# Mutations in a minibinder against a ClpX-type ZB domain-containing protein

The target was a bacterial ClpX-type ZB domain-containing protein.

Target sequence: MLALPKRKLRCSFCKKSETQVSRLIGGAAGGYICEDCVGVCNKILDAAPSPFKSWDGLSDEQLLSSIKASEASVAALHSLIHAQVAALRKREVSWTAIGKALGVSRQAAWERFS

Starting binder sequence: NDSPESVRLRQQILLSYLALMNFAAITASRERVEKLHDAYVELMKKADGSDDMLEIMEKHAKVVLEIVDERQ

A model of the two together, with the target as the first chain:
């Protein structure tokens, strides 16, 4: 978090500048990730279990654990939607527009999030 | 306030986090789950993720670690 270098482009993760890395991959918000940090993320992804090819490859115990994890993800995404809807309401976006985005009626959106 | 691109980036980080943590819950060690979680939290903070998003990730990690602990 040093003084701004002569270039503004740097990796958001490791903070190396454009001249210290082979490539920066940019996001729309002005964030960047360098090739070295992508490499670290790839090593993490390589160490994580691959997606299952079919449910037939899992034991009953593994599949039961998988639905528990999947249910937790549903809860996490519900919390995300609540936070997004709260932000939209703070901006006074109508319940009709929110309902349209969710594929439900205005009333259904209002009932779920009011 | 945020641009659509910034919102999209944070959503993609969260979605990939959920997916990888759920796979890790089934087979990964507690240590690897914690490393994965910590790396994603750092990435989300760099992407200017809100406290709400970080809390969502923390709650999810607690469930994943419970699954890991139960199978150990």
């Amino acid at each position: 978090m040093l003084a701004l270098p002569k270039r503004k482009l740097r990796c958001s993760f490791c903070k190396k500048s454009e001249t210290q890395v082979s490539r920066l991959i940019g996001g729309a918000a002005g964030g960047y990730i360098c090739e070295d940090c992508v490499g670290v993320c790839n090593k993490i992804l390589d160490a994580a279990p691959s997606p299952f090819k079919s449910w037939d490859g899992l034991s009953d115990e593994q599949l039961l654990s998988s639905i528990k994890a999947s249910e937790a993800s549903v809860a996490a995404l519900h919390s995300l939607i609540h936070a997004q809807v709260a932000a939209l309401r703070k901006r006074e976006v109508s319940w009709t527009a929110i309902g349209k985005a969710l594929g439900v009626s205005r009333q259904a959106a209002w009932e779920r999030f009011s | 306030n945020d641009s659509p691109e910034s919102v999209r980036l944070r959503q993609q980080i969260l979605l990939s986090y959920l997916a990888l943590m759920n796979f890790a819950a089934i087979t990964a060690s507690r240590e690897r789950v914690e490393k994965l979680h910590d790396a994603y939290v750092e990435l989300m903070k760099k992407a200017d993720g809100s406290d709400d998003m970080l809390e969502i990730m923390e709650k999810h990690a607690k469930v994943v670690l419970e699954i890991v602990d139960e199978r150990q």

All structures and binding effects described here were computed, and none should be taken as an experimental measurement.

## Step 1: L18Y/A39M

Carrying L18Y/A39M, the binder was predicted to bind far worse than its parent, the starting design. In the parent, Leu18 on helix 1 lay against target Ala76 and Leu77, and Ala39 on helix 2 met target Ile44. The variant could not be placed reliably and was discarded. Either larger side chain may have crowded the interface.

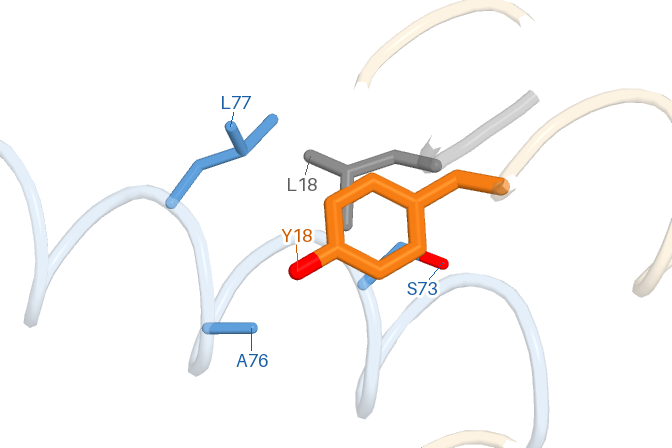
L18Y beside target Ser73, Ala76 and Leu77, with the old side chain in gray, the new one in orange and target residues in blue. Throughout, dashed lines are the polar contacts of just the one model drawn; the text follows the consensus of the predictions, so the two can differ.

## Step 2: I26Y/E42H

For I26Y/E42H, the prediction was weakened binding, and the parent was retained. Binder Ile26 on helix 1 had rested on target Gln62, Ser65 and Ser66, whereas binder Glu42 on helix 2 had no stable contact. This made the bulky tyrosine the likelier cause, although the variant gave no dependable binding geometry to support the inference.

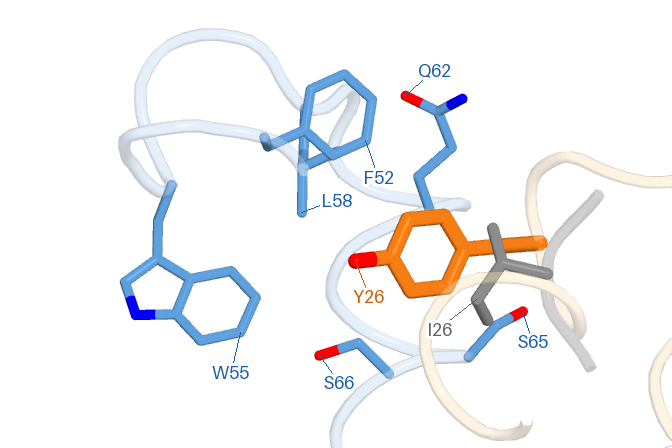
I26Y among target Phe52, Trp55, Leu58, Gln62, Ser65 and Ser66.

## Step 3: D2Q/I56Y

Once D2Q/I56Y was in place, the modelled binder held the target about as before. On helix 3, Tyr56 kept the isoleucine's contacts with target Ser79 and Leu80 and hydrogen-bonded to the Ser79 backbone. However, binder positions 56 and 18 lost target Ala76, binder Leu14 lost target Leu80, and loop position 2 no longer grazed target Arg91. Gains and losses may have cancelled, and the pair was not kept.

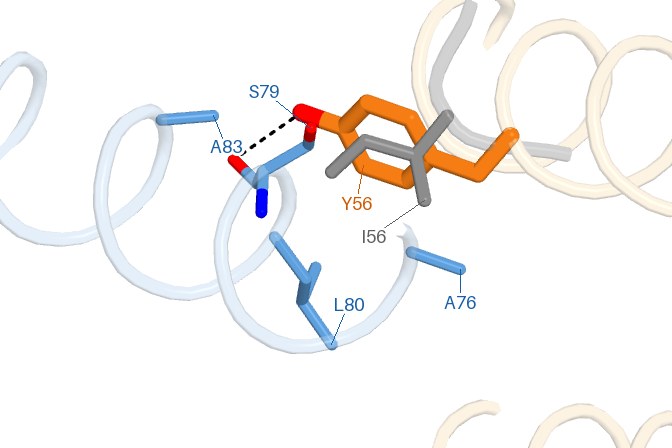
I56Y with target Ala76, Ser79, Leu80 and Ala83.

## Step 4: E5F/N22L

When E5F/N22L was introduced on helix 1, the computed verdict was a large impairment, and the parent stayed. Binder Glu5 had no persistent partner, but binder Asn22 had hydrogen-bonded to target Ser73 and the backbone of target Ala69. A leucine side chain can form neither bond, a plausible cause, although no trustworthy complex was obtained.

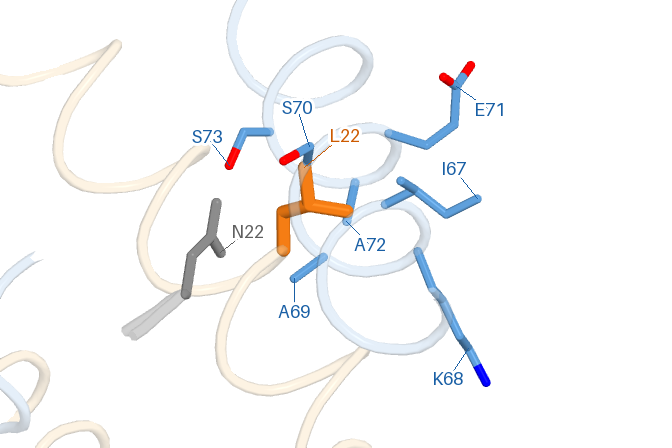
N22L, laid onto the parent's pose, with target residues Ile67 through Ser73.

## Step 5: Q11V/E66Q

With Q11V/E66Q introduced, predicted affinity fell sharply, and both mutations were dropped. Binder Gln11 on helix 1 had only brushed target Leu80 and Gln84, and binder Glu66 on helix 3 had scarcely reached target Lys68. The variant's position on the target was uncertain, and these marginal contacts did not explain so large a loss.

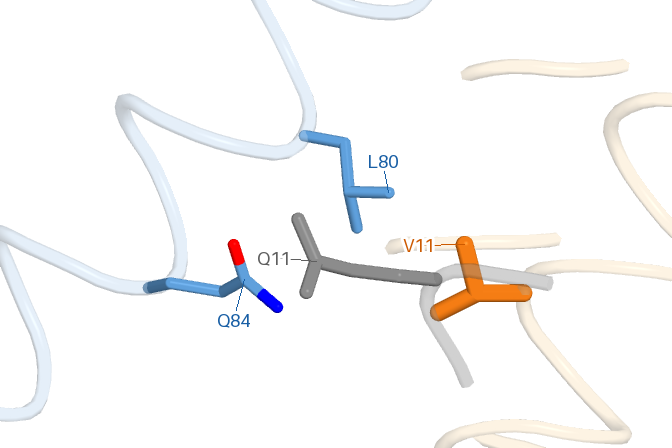
Q11V near target Leu80 and Gln84.

## Step 6: L20F

Carrying L20F, the binder was predicted to bind better than the parent. Leu20 on helix 1 had made only glancing contact with Ala48, in a target loop, whereas Phe20 settled against it. The larger aromatic side chain probably filled space that leucine had left open. This variant became the parent.

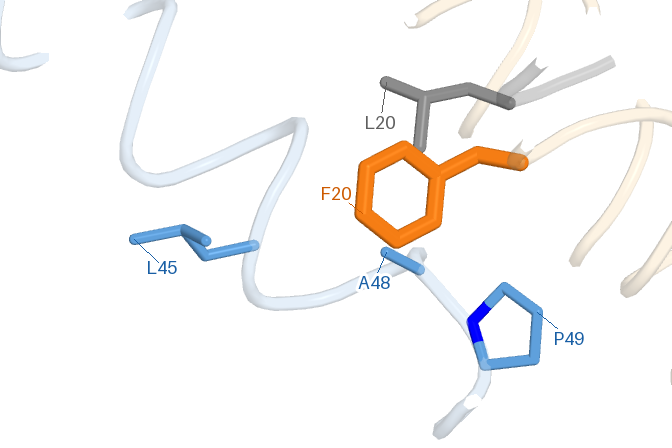
L20F with target Leu45, Ala48 and Pro49.

## Step 7: L36V

For L36V, the computed call was weaker binding, so leucine was retained. Binder Leu36 on helix 2 had spanned target Ile44, Ala47 and Ala48, but valine reached only the alanines. Binder Leu43 also lost target Ile44 and binder Phe23 lost target Phe52, although binder Leu18 gained target Ser73. The shorter side chain apparently loosened the hydrophobic packing around Ile44.

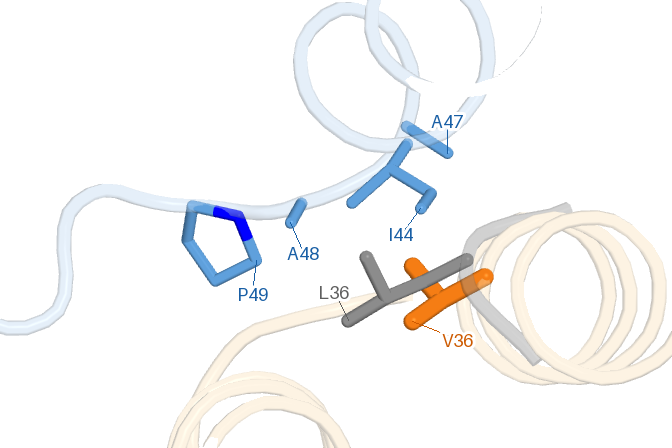
L36V with target Ile44, Ala47, Ala48 and Pro49.

## Step 8: I26S

Once I26S was made, the binder was expected to hold the target more loosely. Ile26 had covered target Gln62, Ser65 and Ser66, while serine merely grazed Gln62, and binder Phe23 lost target Pro51. Serine was presumably too small and polar to cover this stretch of target helix. The parent was unchanged.

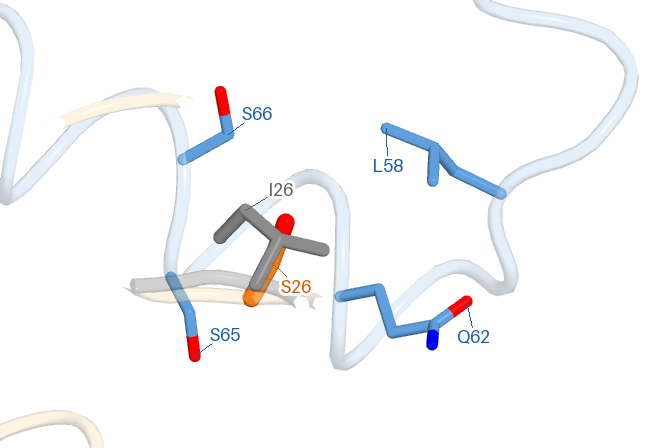
I26S with target Leu58, Gln62, Ser65 and Ser66.

## Step 9: A24S/D48G

When A24S/D48G was introduced, the predicted verdict was essentially no change. On helix 1, Ser24 touched target Pro49 more lightly than alanine had, while binder Phe20 gained contact with that proline, perhaps in compensation. Binder loop position 48 had no lasting contact in either form. Neither mutation was carried forward.

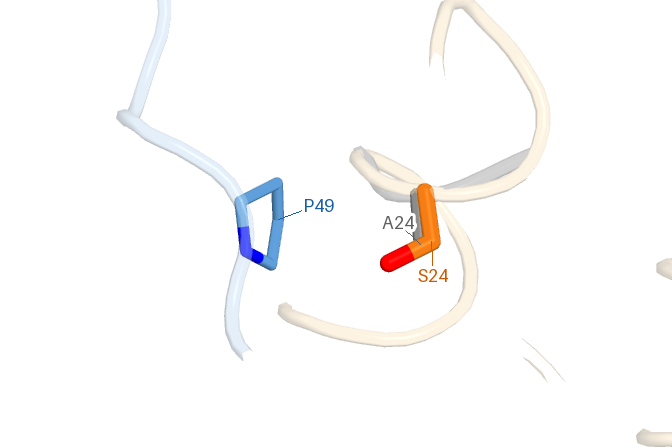
A24S next to target Pro49.

## Step 10: L36V/V63L

With L36V/V63L introduced, modelled affinity fell, and the parent was kept. Binder Val36 again failed to reach target Ile44, and on helix 3, Leu63 retained target Ala72 but lost Lys68. Binder Asn22 lost both hydrogen bonds and binder Ile26 lost target Ser65, though binder Leu18 gained target Ser73. Because L36V was already unfavorable alone, the effect of V63L remained unclear.

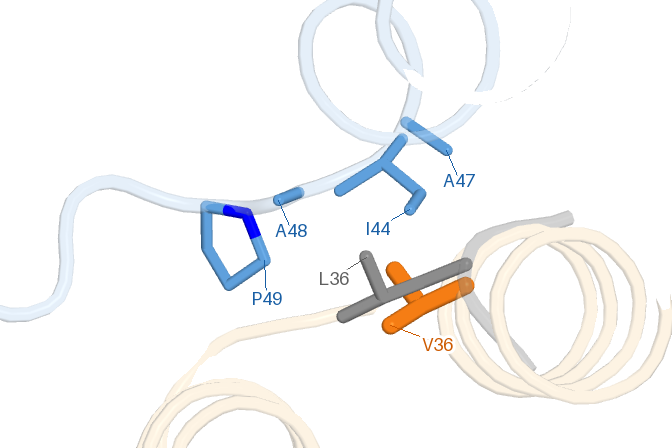
L36V beside target Ile44, Ala47, Ala48 and Pro49.

## Step 11: A24M

Carrying A24M, the binder was predicted to bind far worse than the parent, and the mutation was rejected. Methionine lay against target Pro49, as alanine had. Binder Phe20 gained that proline, and binder Ile26 exchanged target Ser65 for Leu58. The long side chain may have nudged helix 1 out of place, but these modest changes did not account for the size of the loss.

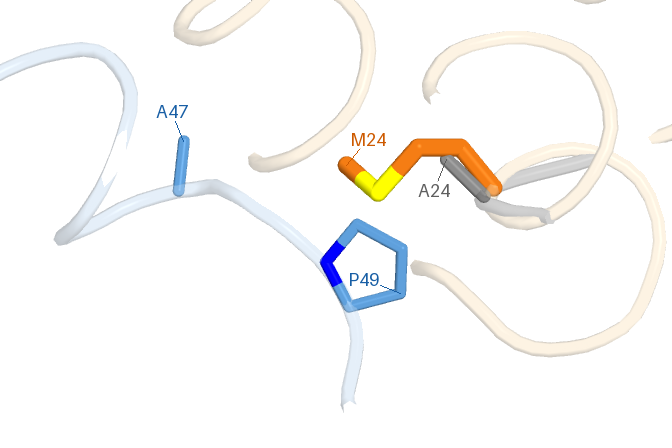
A24M with target Ala47 and Pro49.

## Step 12: A24L/E70W

For A24L/E70W, the prediction was weakened binding, and the pair was set aside. Binder Leu24 stayed on target Pro49, with the same shifts at binder Phe20 and Ile26 as methionine had produced. Binder Phe23 and Leu36 also lost target Pro51 and Ala48, respectively. On helix 3, Trp70 gave up the glutamate's salt bridge to target Lys68 and found no stable replacement. Added bulk at position 24 and the lost charge pair could each have contributed.

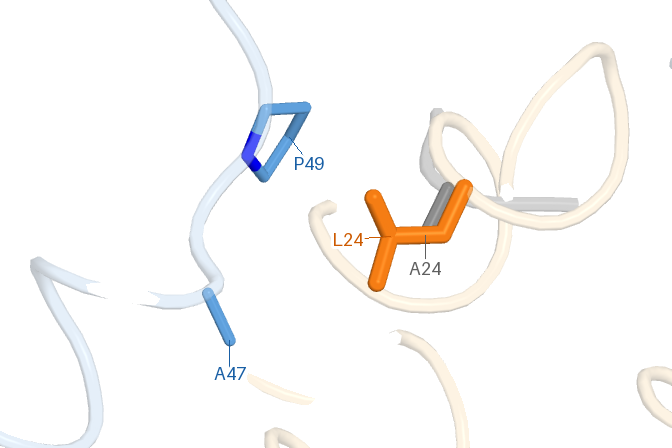
A24L with target Ala47 and Pro49.

## Step 13: F23Q/K46R

Once F23Q/K46R was in place, the modelled binder held the target more tightly. Gln23 on helix 1 preserved the phenylalanine's contacts with target Pro49, Pro51 and Phe52. Arg46 on helix 2 kept the lysine's contact with target Val40 and extended to Asp36, and binder Phe20 gained target Ile44. Broader coverage of this target helix may explain the gain, though neither mutation was tested alone. Both entered the parent.

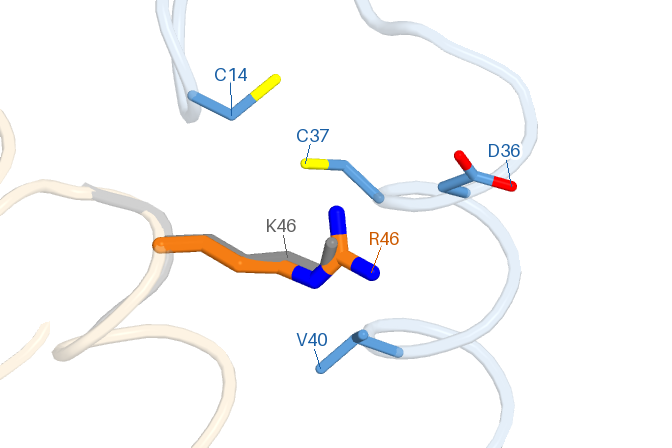
K46R with target Cys14, Asp36, Cys37 and Val40.

## Step 14: A24S/R46L

When A24S/R46L was introduced, the computed verdict was little or no change, and the parent stood. Binder Ser24 again made only slight contact with target Pro49. Binder Leu46 left target Asp36, kept Val40 and picked up Cys14 and Cys37. Nonpolar packing thus seemed able to substitute for the arginine's contacts, suggesting that a positive charge was not essential here.

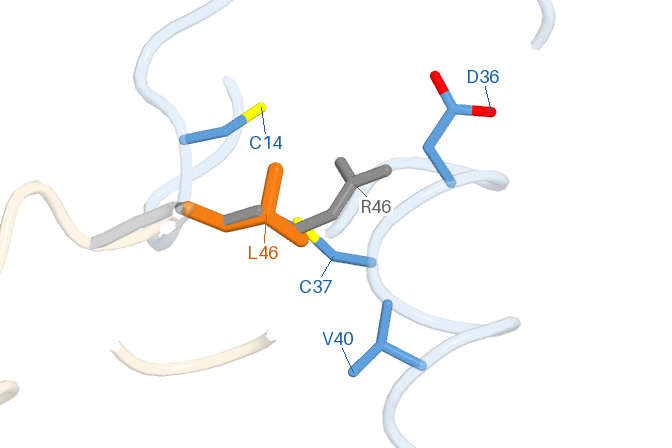
R46L with target Cys14, Asp36, Cys37 and Val40.

## Step 15: N22R/A28S

With N22R/A28S introduced, predicted affinity rose, and the variant became the parent. Binder Arg22 lacked the asparagine's bond to the backbone of target Ala69, but lay along Ala69, Ser70 and Ser73 and still hydrogen-bonded to Ser73. Binder His60 on helix 3 gained hydrogen bonds to that serine's side chain and backbone. In a binder loop, Ser28 just reached target Pro49, where alanine had made no regular contact. The richer polar network around Ser73 was the likelier explanation, although the mutations were not separated.

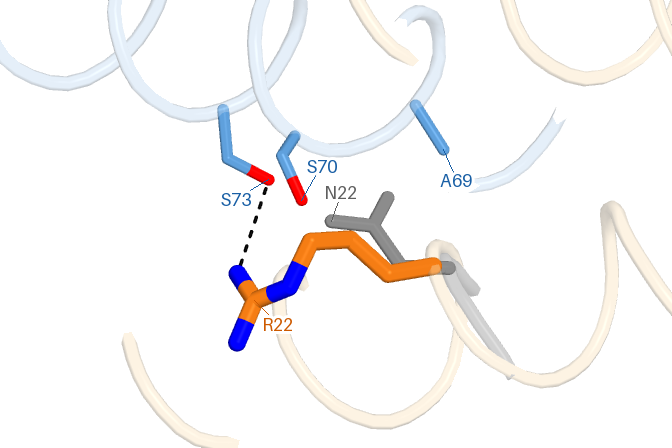
N22R with target Ala69, Ser70 and Ser73.

## Step 16: L43V/E66D

Carrying L43V/E66D, the binder was predicted to bind worse than the parent and was not kept. Val43 on helix 2 met target Phe13, Val40 and Ile44, as leucine had. Binder Asp66 lost the glutamate's faint contact with target Lys68, and binder Val63 also parted from that lysine. Both mutations shortened a side chain, so a looser fit at either site was possible.

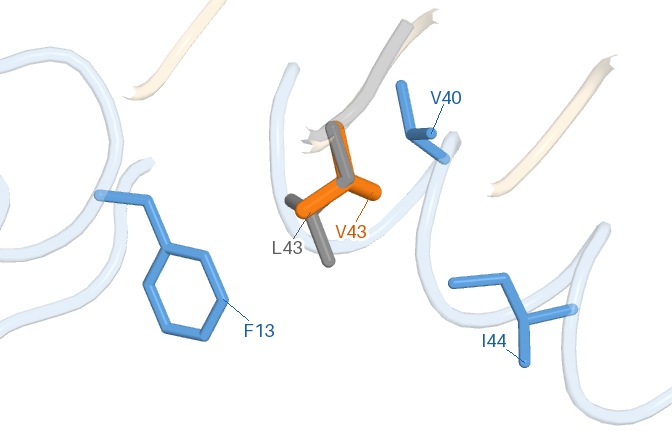
L43V with target Phe13, Val40 and Ile44.

## Step 17: L18Q/I67E

For L18Q/I67E, the computed call was greatly weakened binding, and the parent was retained. Binder Gln18 hydrogen-bonded to the backbone of target Ser73 but lost Ala76. On helix 3, Glu67 formed a hydrogen bond to target Ser65 and a salt bridge to Lys68 but lost Ala69. Binder Ile26 and Val63 also lost target Ser65 and Lys68, respectively. The new polar bonds probably could not repay the lost hydrophobic packing and the cost of stripping water from polar groups.

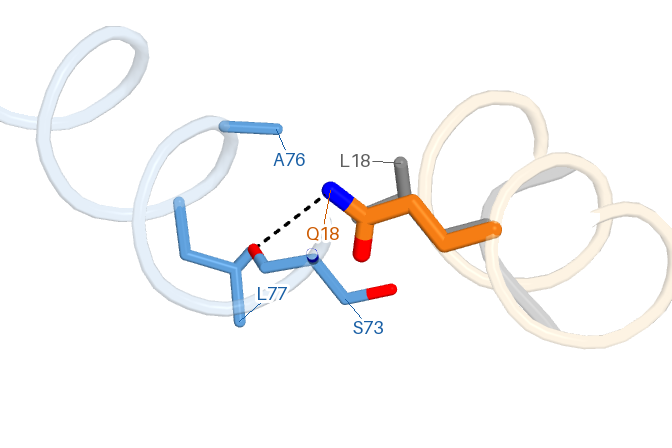
L18Q with target Ser73, Ala76 and Leu77.

## Step 18: F20Y/Y40F

Once F20Y/Y40F was made, the binder was expected to hold the target much as before. Binder Tyr20 kept the phenylalanine's contacts with target Ile44, Ala48 and Pro49, and Phe40 on helix 2 remained on target Ile44. Binder Arg32 lost its hydrogen bond to the backbone of target Ala47. The rings appeared to matter more than their hydroxyl groups, and the pair was not carried forward.

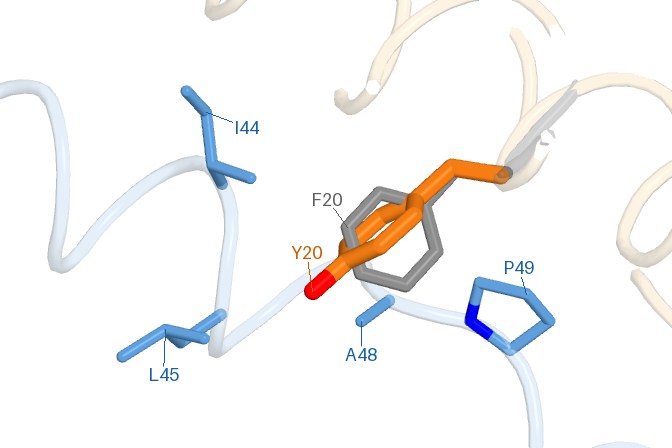
F20Y with target Ile44, Leu45, Ala48 and Pro49.

## Final design: L20F/N22R/F23Q/A28S/K46R

The best design was the variant from step 15, which also carried the mutations from steps 6 and 13. It was predicted to bind far better than the starting binder, and its interface was modelled with confidence.

Final binder sequence: NDSPESVRLRQQILLSYLAFMRQAAITSSRERVEKLHDAYVELMKRADGSDDMLEIMEKHAKVVLEIVDERQ

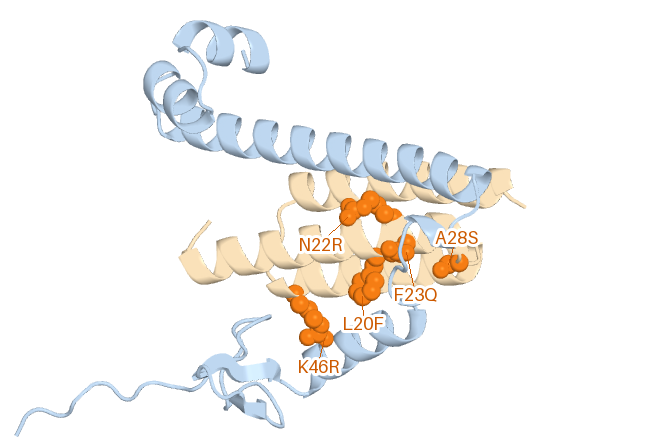
The whole final complex, with the target in pale blue, the binder in pale orange and side chains that differ from the start as orange spheres.

Along the target surface from Gln62 to Leu80, the predictions favored medium-sized aliphatic side chains, namely binder Leu18, Ile26 and Ile67, with Ile56 and Val63 adding further packing. Target Ser73 was best served by hydrogen-bonding partners, here binder Arg22 and His60, and target Lys68 paired with an acidic residue, binder Glu70.

Around target Val40, Ile44 and the loop containing Pro49, the predictions favored an aromatic ring at binder position 20, a small residue at 24 and the full reach of leucine at 36 and possibly 43. Binder position 23 accepted glutamine, position 40 tyrosine or phenylalanine, and position 46 arginine or leucine.

The clearest changes to avoid, each unfavorable alone in the predictions, were a long side chain at binder position 24, a small polar one at 26 and a shortened one at 36. Paired mutations argued less directly against tyrosine at 18 or 26, polar residues at 18 and 67, leucine at 22 and loss of the salt bridge at 70. Added polar bonds brought no predicted benefit where they came at the expense of nonpolar packing.